User: What surface does this nanobody cover on its target, an acyl carrier protein from Actinomycetes?

Target sequence: MWDAQFEDILRGFLPFIEPDEELGADASLRDLGLDSLGTVELLALLEGTYGVRFVDDALTMETFATPATLWKTLTQMT

Starting nanobody: QVQLQESGGGLVQAGGSLRLSCAASGSVNSRNRMGWYRQAPGKQREFVAISTSSGSYYAGSVKGRFTISRDNAKNTVYLQMNSLEPEDTAVYYCNVVARGGRYWGQGTQVTVSA

Expert: It covers a helical face and adjoining loops. The target's helices present I9, G12, F13, L37, G38, E41, A44 and L45, and its loops add P15, F16, E18 and D35, so the surface mixes hydrophobic and acidic side chains. Numbering is sequential along each chain, with no antibody scheme. Every structure and binding verdict here is computed, and none is measured.

User: Each step makes substitutions in the nanobody and is compared with the baseline, the best design so far. What happens with R31G and R99S?

Expert: The pair comes out far behind in the prediction. In the baseline, R31 in CDR1 rests on target P19, while R99 in CDR3 lies against target F16 and forms a salt bridge with E18. Glycine and serine lack that reach and charge, but the variant has no reliable pose to show which loss matters.

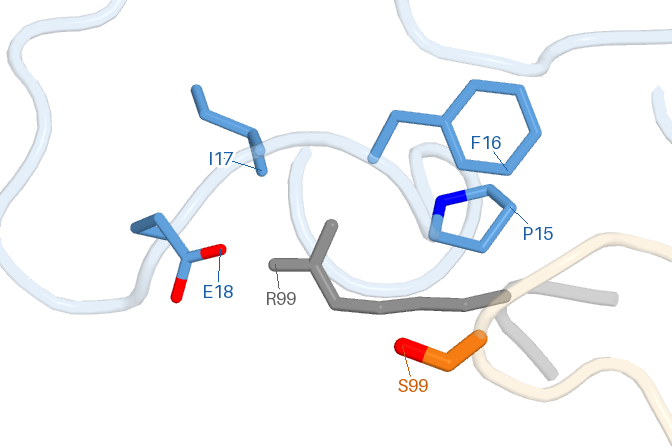
R99S near target P15, F16 and E18, with the old side chain gray, the new one orange and target residues blue. Each close-up shows one of several predicted models, with close polar atoms joined by dashes; the text counts only contacts that most of the models share.

User: And S54N with R99F?

Expert: This ranks worse. In CDR2, N54 turns serine's contact with target D8 into a hydrogen bond and also meets I9. F99, however, only grazes target P15 and E18, and the nanobody's R31 leaves P19. The lost salt bridge may outweigh the gains.

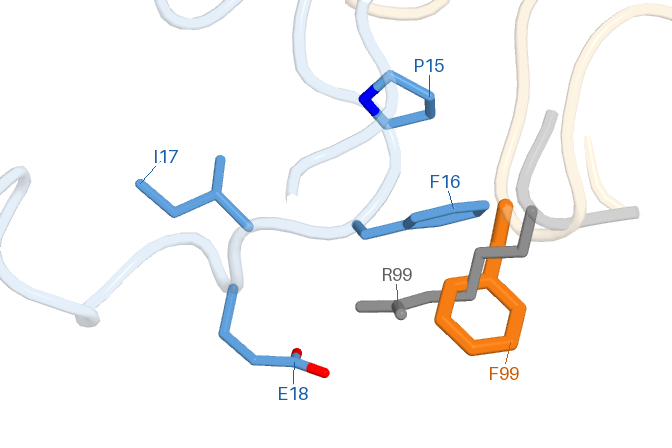
R99F beside target P15, F16 and E18.

User: What about S54D and R102E?

Expert: They are predicted to be severely damaging, and the placement becomes uncertain. R102 in CDR3 forms salt bridges with target D35 and E41 and leans on L37. Glutamate would face those acids with a like charge, as would D54 near target D8, so repulsion is plausible at both sites.

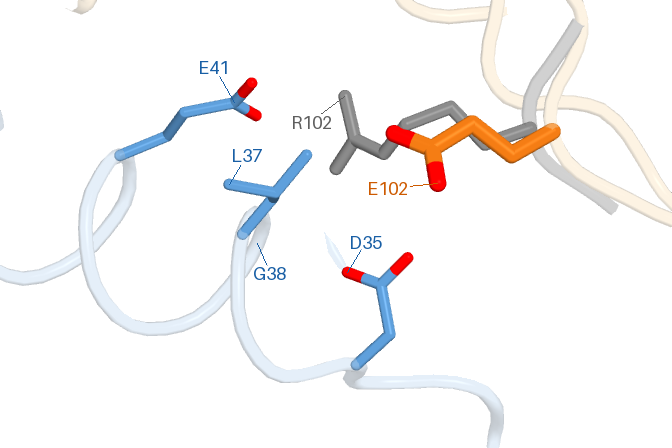
R102E overlaid on the baseline pose, near target D35, L37 and E41.

User: How do R99W and R102F fare?

Expert: Expect a much weaker binder, with no dependable pose. Aromatic rings could in principle cover target F16 and L37, but neither can replace the arginines' salt bridges to E18, D35 and E41.

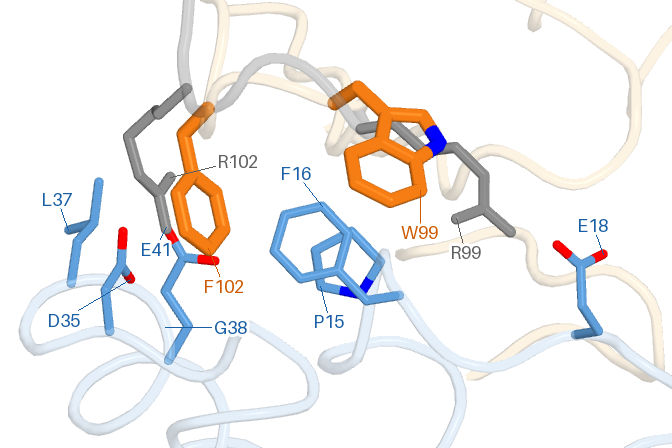
R99W and R102F with target F16, E18, D35, L37 and E41.

User: What does R99I do alone?

Expert: It comes out behind in the prediction, and the model cannot place it with confidence. Isoleucine keeps some hydrophobic bulk but offers no charge to target E18. This single substitution suggests that arginine's length or charge matters here.

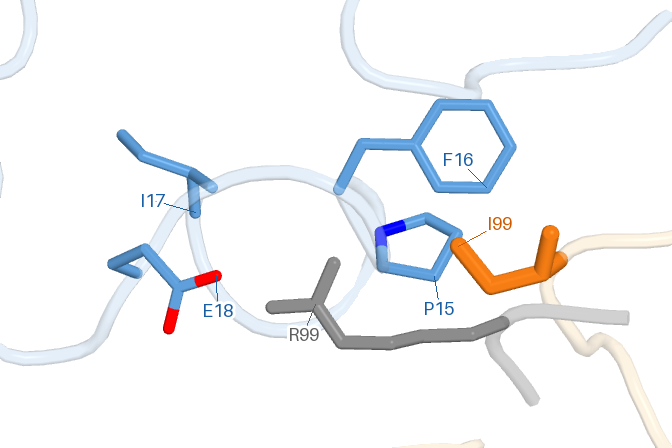
R99I near target P15, F16 and E18.

User: What about N95V and A98V in CDR3?

Expert: The variant ranks far worse and has no trustworthy pose. N95 makes no consistent target contact and A98 only brushes target P15, so contacts do not explain this. The branched valines might alter the loop's shape.

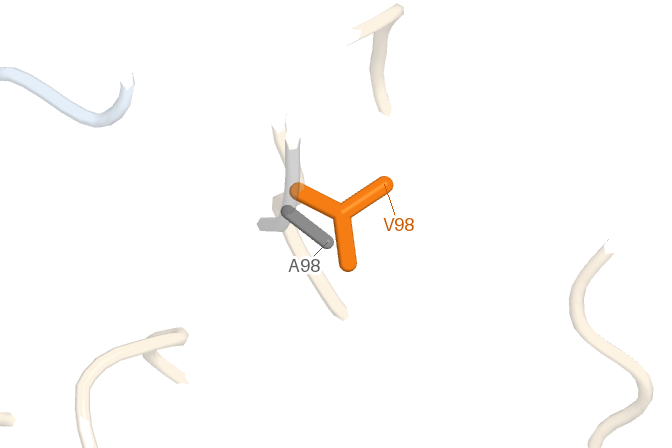
A98V, with no target residue close enough to be drawn.

User: And Y57V?

Expert: It comes out far ahead in the prediction and becomes the baseline. Tyrosine at this CDR2 position sits against target L45, whereas valine reaches both A44 and L45. The nanobody's framework Y37 also gains contact with target L37, and S54 hydrogen bonds to the backbone of target D8. The smaller side chain probably lets the surfaces fit more closely.

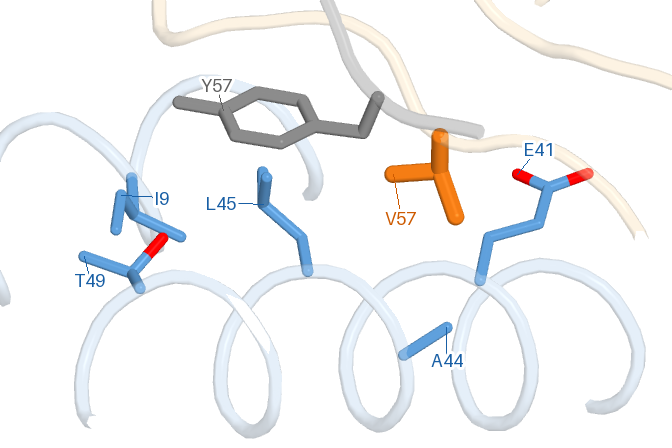
Y57V beside target E41, A44 and L45.

User: With V57 in place, what does R102W do?

Expert: It is predicted to be highly damaging, leaving no reliable pose. Tryptophan might cover target L37, but it cannot supply arginine's charge to D35 and E41. Changing this position alone is enough for a large setback.

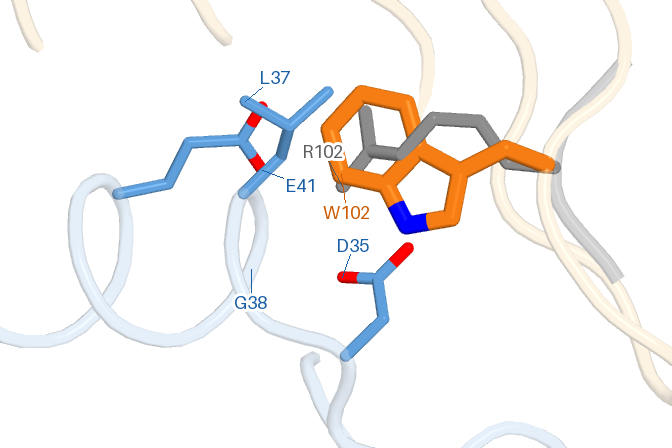
R102W overlaid on the baseline pose, near target D35, L37 and E41.

User: How about V57Y with R99L?

Expert: That ranks far worse, and its placement is unresolved. It gives up valine's fit against target A44 and L45 along with the salt bridge to target E18. Earlier single substitutions suggest that both losses contribute.

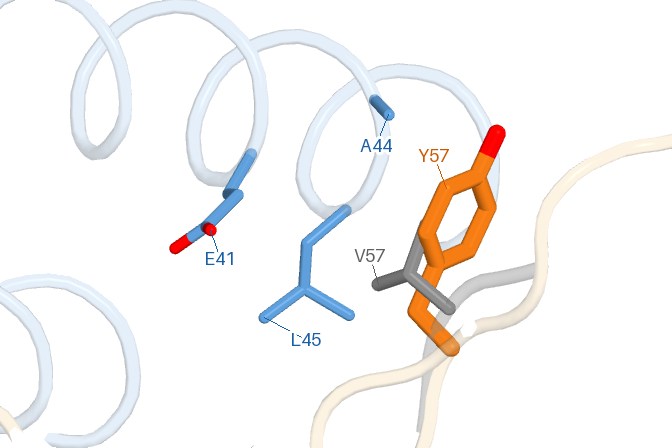
V57Y near target E41, A44 and L45.

User: What happens with R33L and V97I?

Expert: They are predicted to be tolerated, ranking about level, so the baseline stays. In CDR1, R33 hydrogen bonds to the backbone of target G12, touches F13 and forms a salt bridge with E41. L33 loses the bridge but contacts F13 and E41, with a backbone-to-backbone hydrogen bond to G12. In CDR3, I97 adds target F13 to valine's contact with P15.

Elsewhere, the nanobody's R31 pairs with target D8 but approaches the like-charged R11, I50 leaves target F13, and S54 loses its hydrogen bond. Gains and losses seem to cancel.

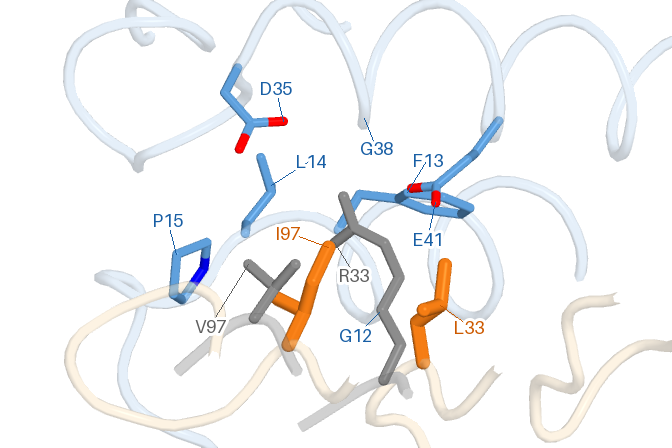
R33L and V97I with target G12, F13, P15 and E41.

User: And R31E with I50K?

Expert: A much weaker binder is expected, with no credible pose. R31 hardly reaches target P19, while I50 in CDR2 lies against target F13 and E41. Lysine might pair with E41, but burying its charge beside F13 could be costly. The glutamate's share is unknown.

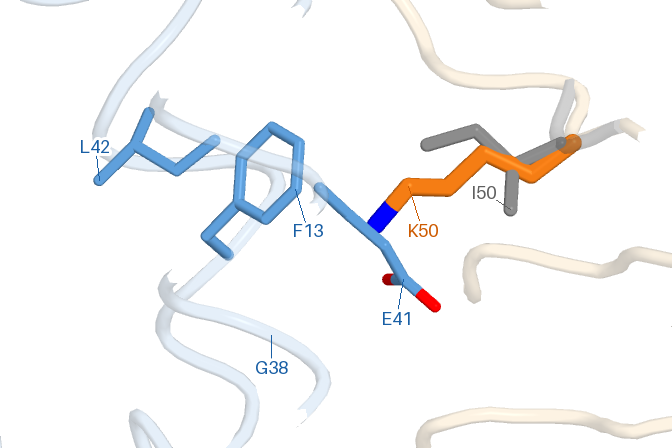
I50K overlaid on the baseline pose, near target F13 and E41.

User: What do R33H and S54D do?

Expert: They come out behind in the prediction. H33 touches target G12 and F13 without arginine's hydrogen bond or salt bridge. D54 stays against target I9 but loses the hydrogen bond to D8, and the nanobody's T52 leaves target F13. Polar contacts seem to be lost without compensation.

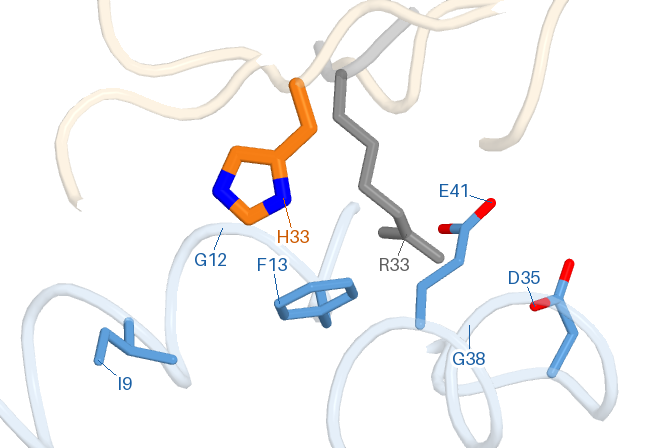
R33H among target G12, F13 and E41.

User: How do R33I and I50L compare?

Expert: Together they are predicted to be advantageous, and both join V57 in the baseline. I33 rests on target G12 and F13, giving up arginine's polar bonds, and L50 keeps the contacts with F13 and E41. The nanobody's T52 shifts from target F13 to L45, and S54 loses its hydrogen bond. A better hydrophobic fit around F13 is plausible, though neither substitution can be credited alone.

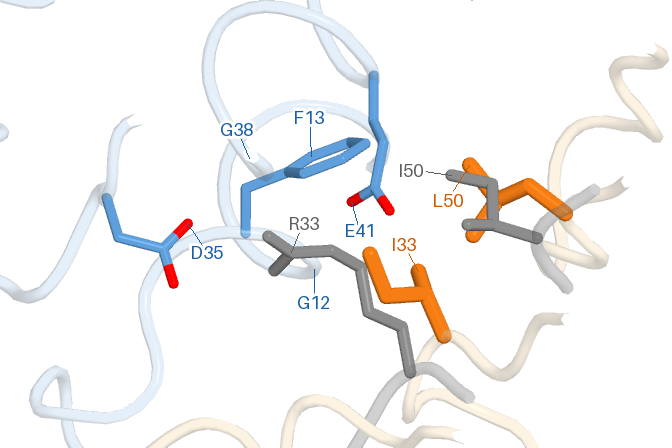
R33I and I50L with target G12, F13 and E41.

User: What about V97Y and R99F?

Expert: The pair ranks far worse and yields no dependable pose. V97 now nestles against target F13 and P15, where tyrosine may be too large, and phenylalanine removes the salt bridge to target E18.

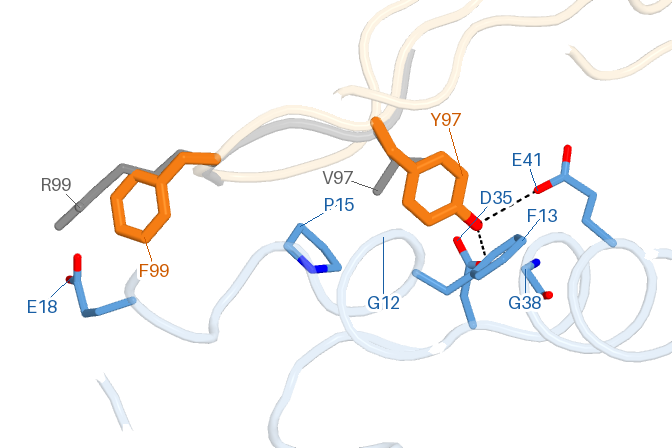
V97Y and R99F with target F13, P15 and E18.

User: And G101N?

Expert: The prediction puts it far behind, with an uncertain placement. G101 in CDR3 only skims target P15 and F16, so its contacts explain little. Glycine may allow a backbone turn or a close approach that asparagine hinders.

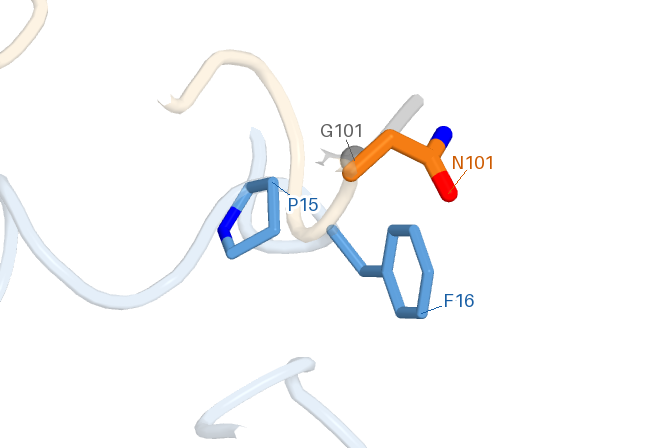
G101N overlaid on the baseline pose, near target P15 and F16.

User: What does I33Q do?

Expert: It is expected to be a weaker binder. Glutamine keeps the contacts with target G12 and F13 and adds a hydrogen bond to the G12 backbone, while framework Y37 and F47 gain packing against target E41. Extra contacts do not ensure a better rank: burying a polar amide here may cost more than its bond returns.

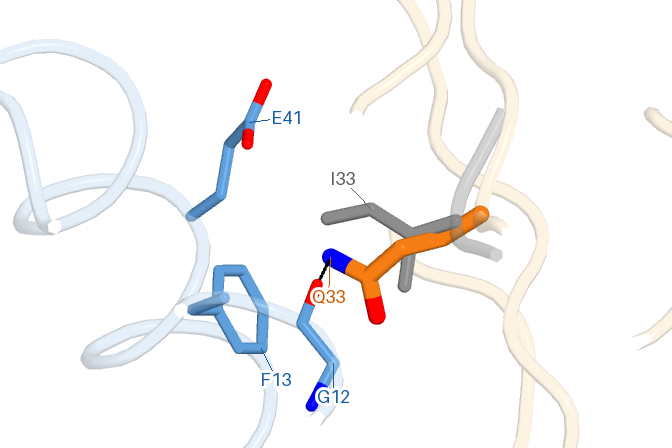
I33Q beside target G12, F13 and E41.

User: How about L50I with S54G?

Expert: This ranks worse. I50 keeps target E41 but loses F13, and G54 leaves target I9 for glancing contact with L45 and T49. Packing thins at both sites, so either substitution could be responsible.

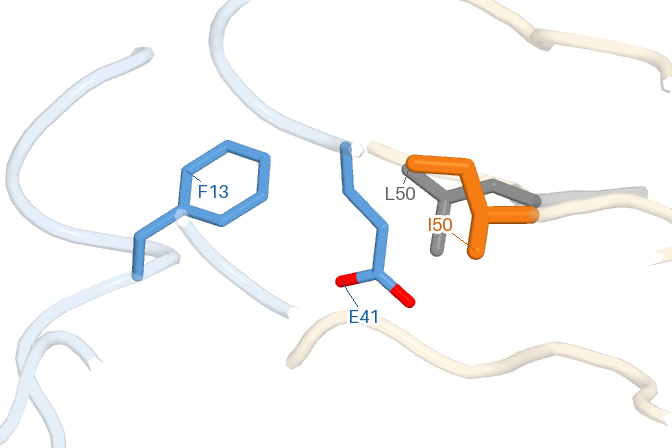
L50I near target F13 and E41.

User: And L50Q with G100L?

Expert: They are predicted to be very damaging, and no reliable pose emerges. Glutamine would put a polar group where leucine meets target F13 and E41. G100 only brushes target P15 and F16, but leucine there could crowd or strain CDR3.

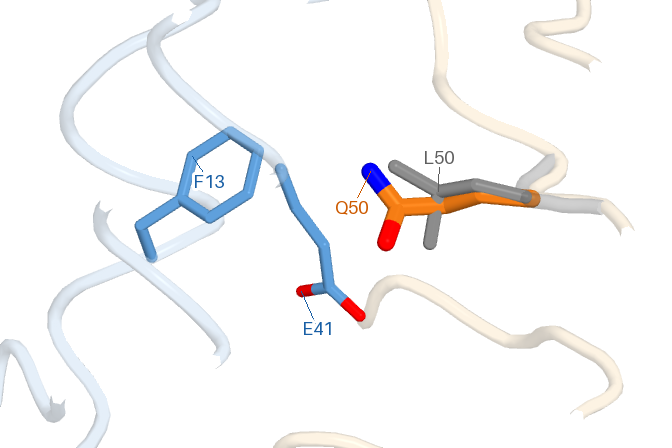
L50Q overlaid on the baseline pose, near target F13 and E41.

User: What happens with R102Y?

Expert: It comes out far behind in the prediction, without a settled pose. Tyrosine can donate a hydrogen bond, but that apparently cannot stand in for arginine's salt bridges to target D35 and E41.

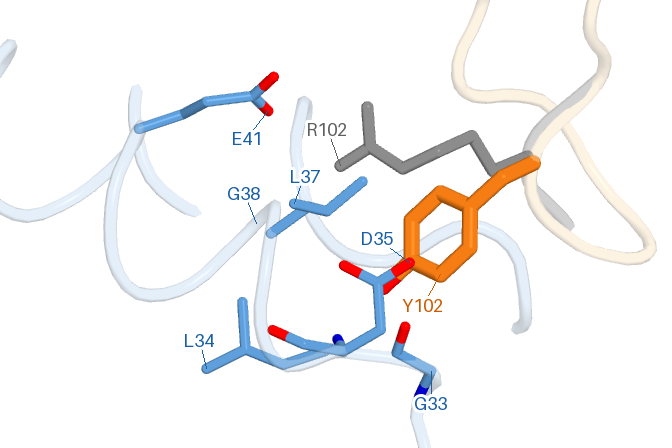
R102Y overlaid on the baseline pose, near target D35, L37 and E41.

User: Which design is best overall?

Expert: The one carrying R33I, I50L and Y57V. It ranks far better than the start, and its interface is predicted with confidence.

Final nanobody: QVQLQESGGGLVQAGGSLRLSCAASGSVNSRNIMGWYRQAPGKQREFVALSTSSGSVYAGSVKGRFTISRDNAKNTVYLQMNSLEPEDTAVYYCNVVARGGRYWGQGTQVTVSA

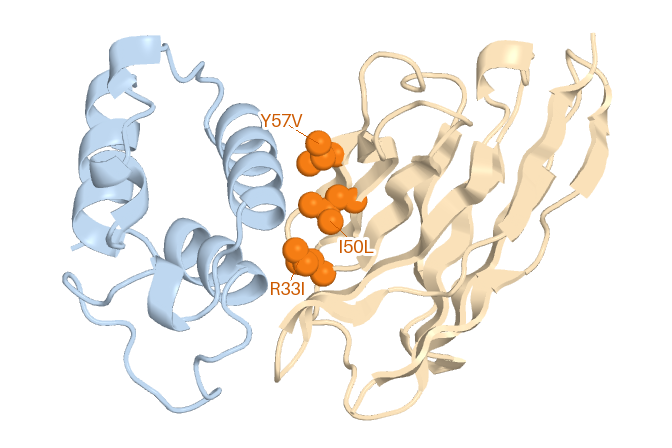
The whole final complex, with the target pale blue, the nanobody pale orange and side chains that differ from the start as orange spheres.

User: So what does this target want from a binder?

Expert: The predictions favor a compact hydrophobic core flanked by positive charge. The nanobody's I33, L50 and V97 gather around target F13, with I33 also covering G12 and V97 meeting P15. Valine suits position 57, against target A44 and L45, much better than tyrosine, while T52 and S54 touch target L45 and I9. Framework Y37 and W104 cover target L37, and Y37 hydrogen bonds to E41, though neither is varied here.

Arginine is favored at 102, facing target D35 and E41, and at 99, facing E18. Every variant replacing either ranks worse, whereas the salt bridge from position 33 appears dispensable.

The predictions argue against aromatic or acidic replacements for those CDR3 arginines, and against glutamine at 33 or asparagine at 101. Polar residues at 50, tyrosine at 97 and changes at 95, 98 and 100 also look unfavorable, although that evidence comes only from paired substitutions.